Side-chain swaps in a minibinder against 3-dehydroquinate dehydratase

The target is 3-dehydroquinate dehydratase, a shikimate pathway enzyme, from Candidatus Vidania fulgoroideae. Its binding site consists of a β-strand and the helices and loops around it, and the binder is a 71-residue miniprotein. All structures and effects described here are computed, from comparisons of predicted interfaces, and none is measured.

Target sequence: MKKILIINGPNINMLGIREPKKYGKNKLSYINNKIKEKFEKKIKLFFFQSNSEEKIIKKIHKSYKKINYIIINPAGFSYNSYSILDAMLSVDIKYIEVHITNIFSRKDRDRSIFSRNAICIISGMGYMGYISALKFLIKI

Starting binder: GRILDFKVDLDKKTVVILVRLSESDDEEDGEEFIVTIRFNRKADFDLLYNELKSGDSDEARKAYLKDFLGV

The predicted pose of the binder on its target:
Amino acid sequence: MKKILIINGPNINMLGIREPKKYGKNKLSYINNKIKEKFEKKIKLFFFQSNSEEKIIKKIHKSYKKINYIIINPAGFSYNSYSILDAMLSVDIKYIEVHITNIFSRKDRDRSIFSRNAICIISGMGYMGYISALKFLIKI
Amino acid sequence: GRILDFKVDLDKKTVVILVRLSESDDEEDGEEFIVTIRFNRKADFDLLYNELKSGDSDEARKAYLKDFLGV
Repeated sequence: MKKILIINGPNINMLGIREPKKYGKNKLSYINNKIKEKFEKKIKLFFFQSNSEEKIIKKIHKSYKKINYIIINPAGFSYNSYSILDAMLSVDIKYIEVHITNIFSRKDRDRSIFSRNAICIISGMGYMGYISALKFLIKI
Repeated sequence: GRILDFKVDLDKKTVVILVRLSESDDEEDGEEFIVTIRFNRKADFDLLYNELKSGDSDEARKAYLKDFLGV
């Protein structure tokens, strides 16, 4: 059974609190539970969210030789956290990058420092991007 | 949800998908999203693209994307 760690960066803990009319009132914990229920018989899932670079780096280091894949939404760290990127590269764990983006955004995500080394980048689907990433990772 | 359109860019290994999320088929009420899936390696892209290409119609290809995205 594959072991997959989902990492969410800064402010993702505010899902369901800001703009509930757009995504409903689903908080991050509810979203994580829905994902876990959907995949619990196929994948061993771990969830981590932090606003702290240091805590994310430590979590990535602890994943060394224990985690098969990472799904990362770097959020605000997408543009400047080379320390997190270096941690990801040091543990040699393949990852998919996911973004919760604004509806109909014309901005692409080529400015994220994580995108060049990811398996793929999934952008624009809110929390459904994690589900799509997991479906892909099951197949490989 | 519903797949309204999609575009494949072989050179960029990218699939761009226009999605409507609504509880009904009423076109006036649904919010539309642009979903971008970009791969860095051809081998990974081909896992998606070969499935997409195997569809014998746009409807079959949209159905595959709908299932892949979980909408």

In the starting model, the binder's third strand pairs with target residues Ile121 to Ser123, and its two helices lie near target Phe136. Each mutant is built on the current lead, the best design so far, and compared with it. All swaps are in the binder.

The first mutant is Thr36Lys + Arg38Lys + Phe39His, in the third strand. Thr36 and Arg38 form backbone hydrogen bonds with target Ser123 and Ile121, and Phe39 rests on target Cys120 and Phe136. The mutant is predicted to bind far more weakly, and no reliable binding mode emerges. A polar histidine may suit the hydrophobic patch poorly, although the three swaps cannot be separated.

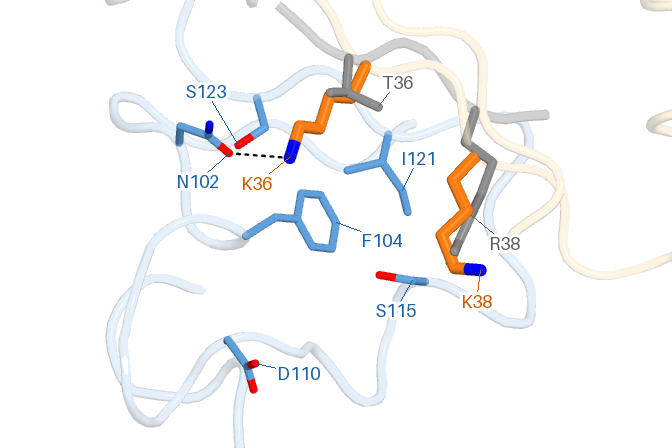
Thr36Lys and Arg38Lys near target Phe104, Ile121 and Ser123, with old side chains in gray, new ones in orange and target residues in blue. These views use one predicted model apiece and draw its polar contacts as dashes; the text goes by what most predictions agree on, which may be fewer bonds.

Glu32Trp alters a residue of the same strand that has no lasting contact with the target. The result is a predicted loss. Tryptophan finds no steady partner either, so the contacts leave the effect unexplained.

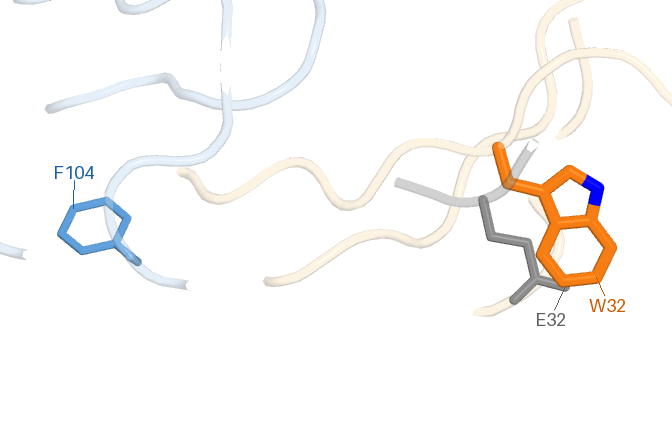
Glu32Trp, shown with target Phe104.

Glu32Leu + Phe39Lys + Leu69Phe revisits positions 32 and 39 and adds Leu69, a second-helix residue that touches target Met125 and hydrogen-bonds to the backbone at Ser132. This combination underperforms severely in silico and cannot be placed with confidence. Putting a charge against target Cys120 and Phe136 is a plausible cause, though the other swaps may contribute.

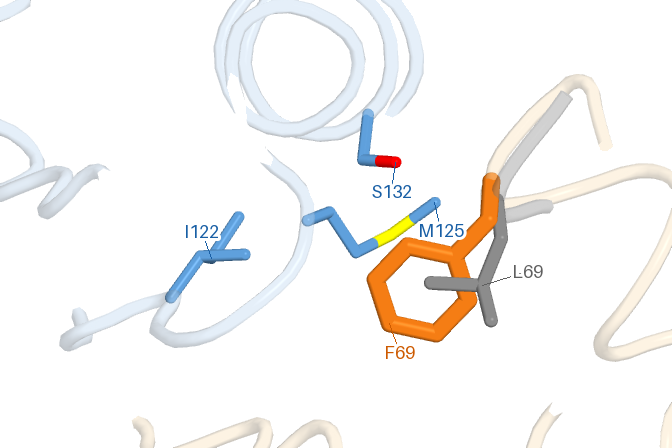
Leu69Phe, laid onto the earlier design's pose, beside target Ile122, Met125 and Ser132.

In Glu32Leu + Ile37Leu + Asn40Leu, two interface residues change along with Glu32. Ile37 lies against target Cys120 and Ile122, while Asn40, in the loop after the strand, hydrogen-bonds to the target backbone at Ser115, Arg116, Ala118 and Ile119. Affinity is expected to fall sharply, and the pose becomes uncertain. Leucine cannot reproduce the bonds of the asparagine amide, which may account for part of the loss.

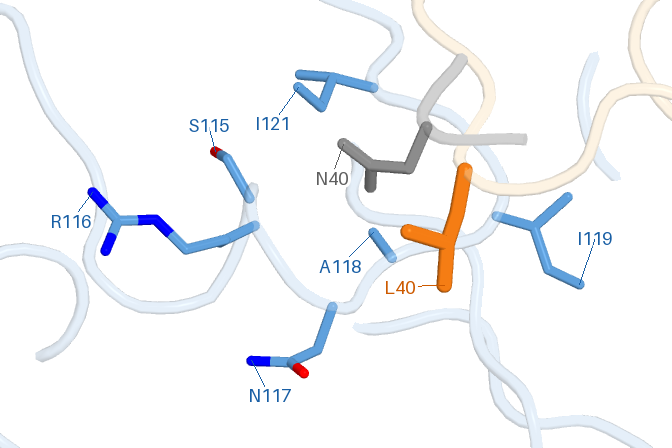
Asn40Leu beside the target segment from Ser115 to Ile119.

Leu47Ile changes a first-helix residue that contacts target Phe136 and Ile140. It is predicted to bind more tightly and becomes the current lead. Ile47 keeps Phe136 and exchanges Ile140 for Lys139. Binder Glu51 gains a salt bridge with that lysine, and binder Phe68 settles against target Ser132 and Lys135, although Arg38 loses its packing with target Ile121. The branched side chain probably seats the binder's helices better.

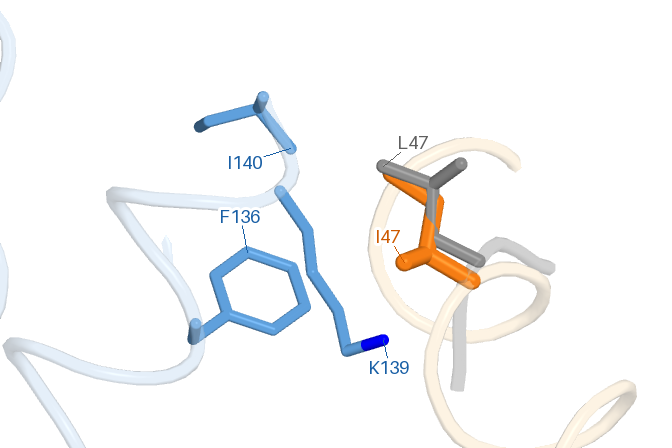
Leu47Ile with target Phe136, Lys139 and Ile140.

Gly70Asp adds a side chain in the C-terminal loop, where glycine only grazes target Met128 and Ile131. The swap is predicted to stabilize the complex and joins Ile47 in the current lead. Asp70 forms salt bridges with target Lys38 and Lys135 and leans on Ile131, while binder Arg38 recovers its packing. A carboxylate between two lysines is the likely source of the gain.

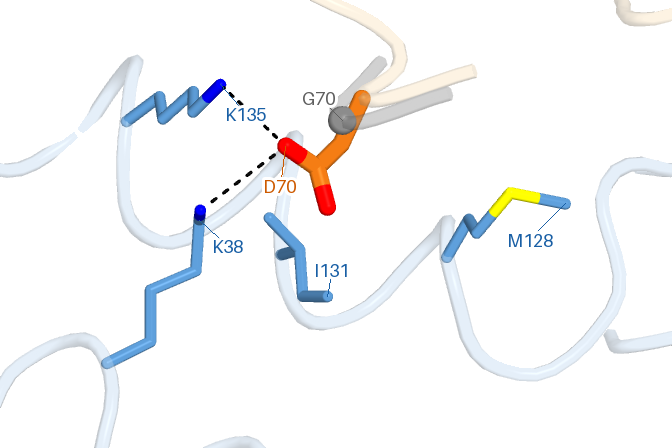
Gly70Asp among target Lys38, Met128, Ile131 and Lys135.

Phe39Leu replaces the ring that lies on target Cys120 and Phe136 with a smaller hydrophobic group. A large predicted loss follows, with no dependable pose. Here position 39 changes alone, and the result suggests that hydrophobicity is not enough: the size or flat face of phenylalanine seems to matter.

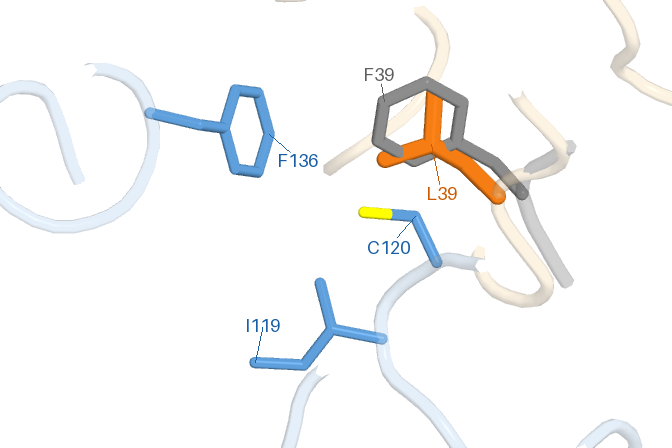
Phe39Leu near target Ile119, Cys120 and Phe136.

Asp44Gly removes a first-helix side chain that sits against target Ile119. This is predicted to destabilize the complex greatly. Gly44 only brushes target Phe136, and further away binder Phe33 loses target Gly124 and Met125, and Thr36 its hydrogen bond to target Asn102. Glycine may both leave a gap and loosen the helix.

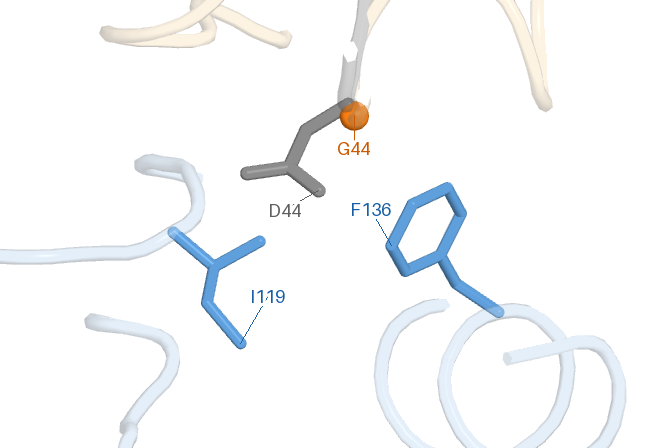
Asp44Gly with target Ile119 and Phe136.

Leu69Ile reshapes a side chain that now contacts only target Met125. The mutant underperforms the current lead in silico. Ile69 leaves Met125 and makes just glancing contact with target Met128 and Ser132, perhaps because branching nearer the backbone shortens its reach.

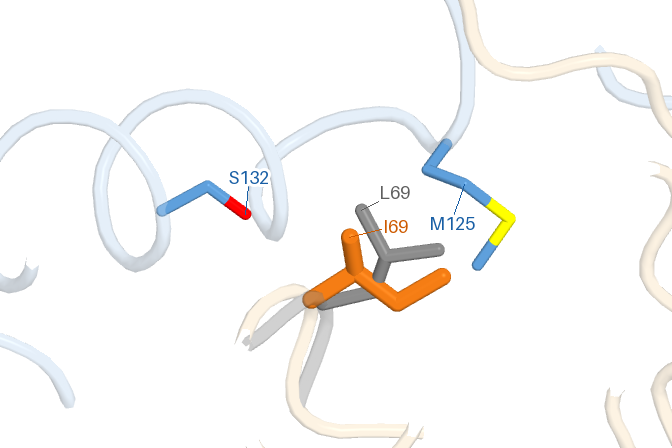
Leu69Ile beside target Met125 and Ser132.

Next comes Thr36Leu + Arg38Tyr + Asp67Trp. In the current lead, Thr36 bonds to target Asn102, both Thr36 and Arg38 touch target Phe104, and Asp67 forms a salt bridge with target Lys135. Predicted binding is essentially unchanged, and the swaps are not kept. The Asn102 bond, the salt bridge and the contact of position 38 with Phe104 disappear, but the strand's backbone bonds survive and Trp67 lies along Lys135. Strand pairing may matter more here than side-chain identity, or gains and losses may cancel.

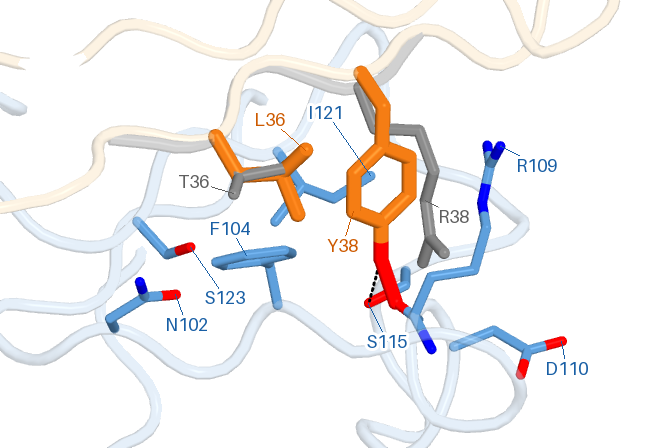
Arg38Tyr and Thr36Leu near target Asn102, Phe104, Ile121 and Ser123.

Thr14Ile + Arg38Ser + Asp70Gly involves a second-strand residue away from the interface, the arginine on target Phe104 and Ile121, and the aspartate between the two target lysines. It is expected to reduce affinity substantially. Ile14 still touches nothing steadily, Ser38 gives up Phe104 but bonds to target Arg111, and Gly70 forfeits both salt bridges. Binder Asn40 also loses its backbone bond to target Ile119. Undoing the favorable Gly70Asp swap probably explains some of the decline.

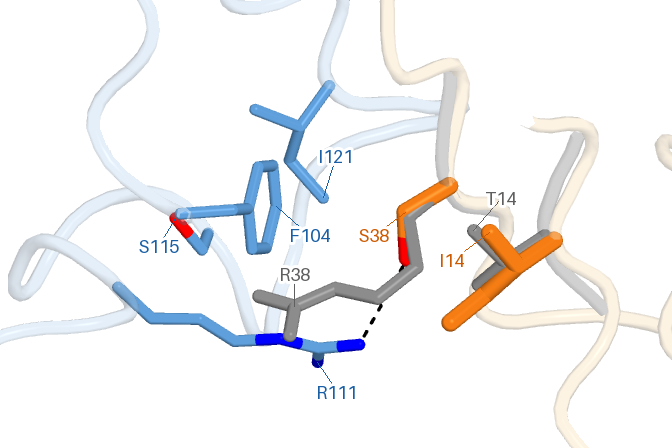
Arg38Ser and Thr14Ile, shown with target Phe104, Arg111, Ser115 and Ile121.

Phe68Met exchanges a second-helix ring that nestles among target Ser132, Lys135 and Phe136. Binding is predicted to be much weaker. Met68 scarcely reaches Ser132 and Lys135 and loses Phe136, and new contacts from binder Ile37 and Asp70 do not compensate. A flexible chain apparently cannot fill this space as the ring does.

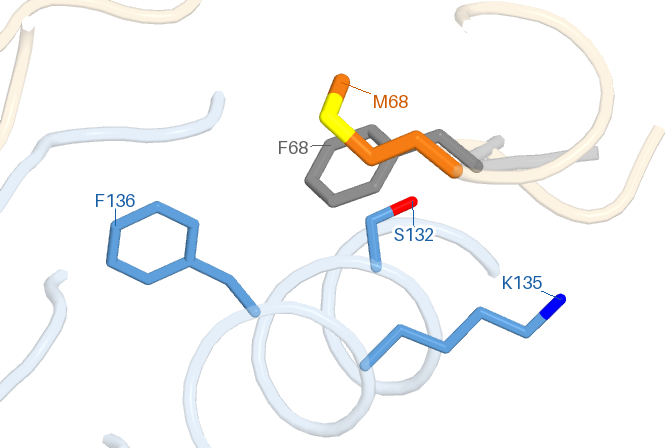
Phe68Met with target Ser132, Lys135 and Phe136.

Leu69Gly deletes the side chain that meets target Met125. The outcome is a predicted loss. Gly69 makes no steady contact and the binder shifts, with its Val35 moving from target Met125 to Met128. Together with the isoleucine result, this suggests that leucine helps position the binder on Met125.

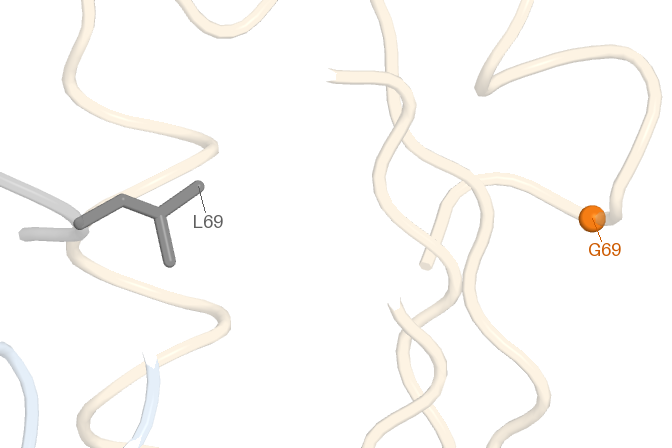
Leu69Gly, with the old binder laid onto the new pose and no target residue close enough to draw.

Ile34Asn makes a third-strand residue polar, where the only contact is a backbone hydrogen bond with target Asn102. The effect in silico is neutral, and the current lead stands. Asn34 keeps the same bond, which presumably depends little on the side chain.

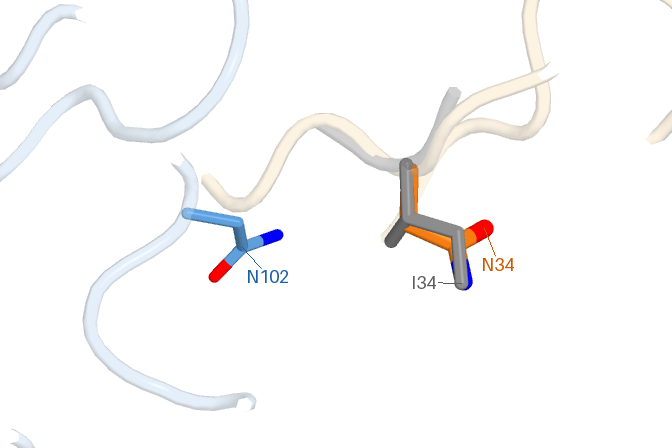
Ile34Asn beside target Asn102.

Leu21Met + Glu32Ile + Val71Ile combines position 32 with two residues that skim target Met128, one in the second strand and one at the C-terminus. The mutant outperforms the current lead in silico and replaces it. Met21 and binder Val19 now rest on target Met125, Ile71 grazes it, and Ile32 has no steady contact. Binder Phe33 and Leu69 lose their hold on Met125. Better coverage of this methionine from the second strand may be responsible, but no single swap can be credited.

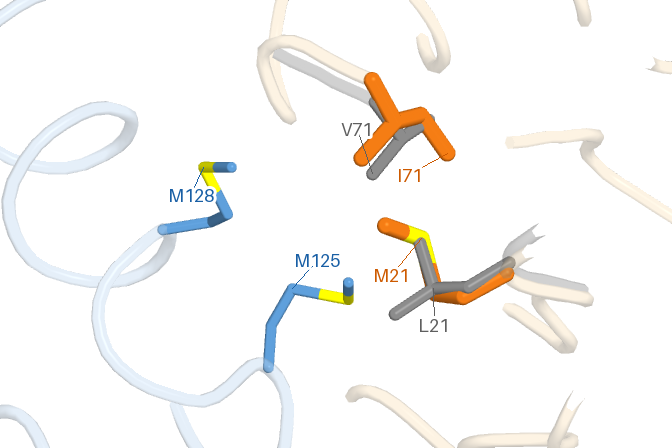
Leu21Met and Val71Ile with target Met125 and Met128.

Asp26Asn removes a charge from a loop residue with no stable target contact. Predicted affinity stays about level, and the swap is not retained. Asn26 likewise stays clear of the target, which probably explains the indifference.

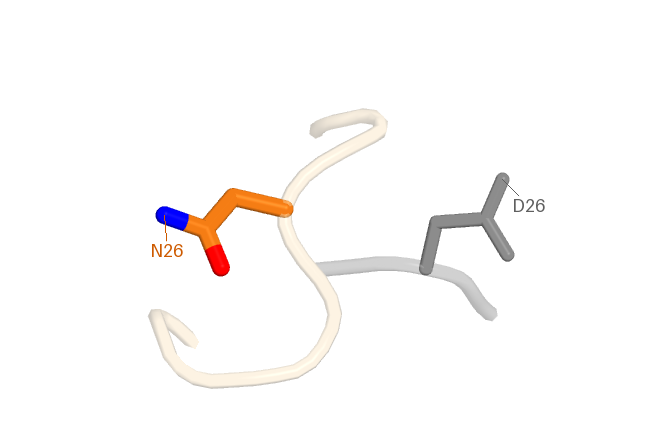
Asp26Asn, with the old binder laid onto the new pose and no target residue near enough to show.

The best design overall therefore carries Leu21Met + Glu32Ile + Leu47Ile + Gly70Asp + Val71Ile. It is predicted to bind far more tightly than the starting binder, with a confidently modelled interface.

Final binder: GRILDFKVDLDKKTVVILVRMSESDDEEDGEIFIVTIRFNRKADFDILYNELKSGDSDEARKAYLKDFLDI

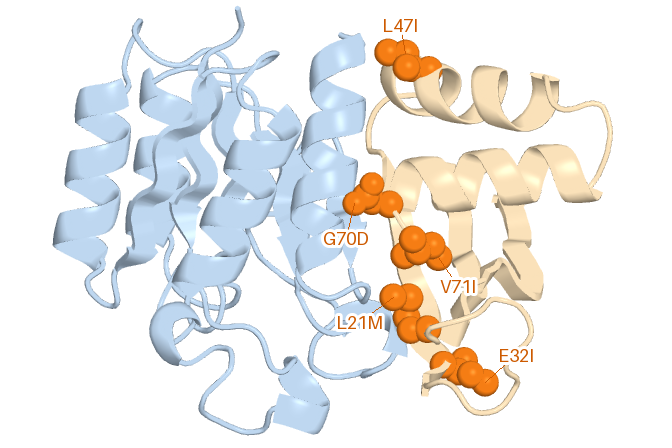
The final complex, with the target in pale blue, the binder in pale orange and side chains that differ from the start as orange spheres.

The predictions favor a binder that pairs its strand with target Ile121 and Ser123 and surrounds target Phe136 with Phe39, Phe68 and Ile47. They favor keeping Asp44 against target Ile119 and, on less direct evidence, Asn40 against the adjoining target backbone. Target Met125 appears to want hydrophobic cover, here from Val19, Met21 and Val35, and leucine is the best residue tried at position 69. The target's lysines suit acidic partners, most clearly Asp70 for Lys38 and Lys135, with Glu51 for Lys139. Binder positions 26 and 34 look tolerant, as do 36, 38 and 67 in one combination. The swaps to avoid, according to the predictions, are those that remove either phenylalanine ring, put glycine at 44, 69 or 70, or place tryptophan at 32.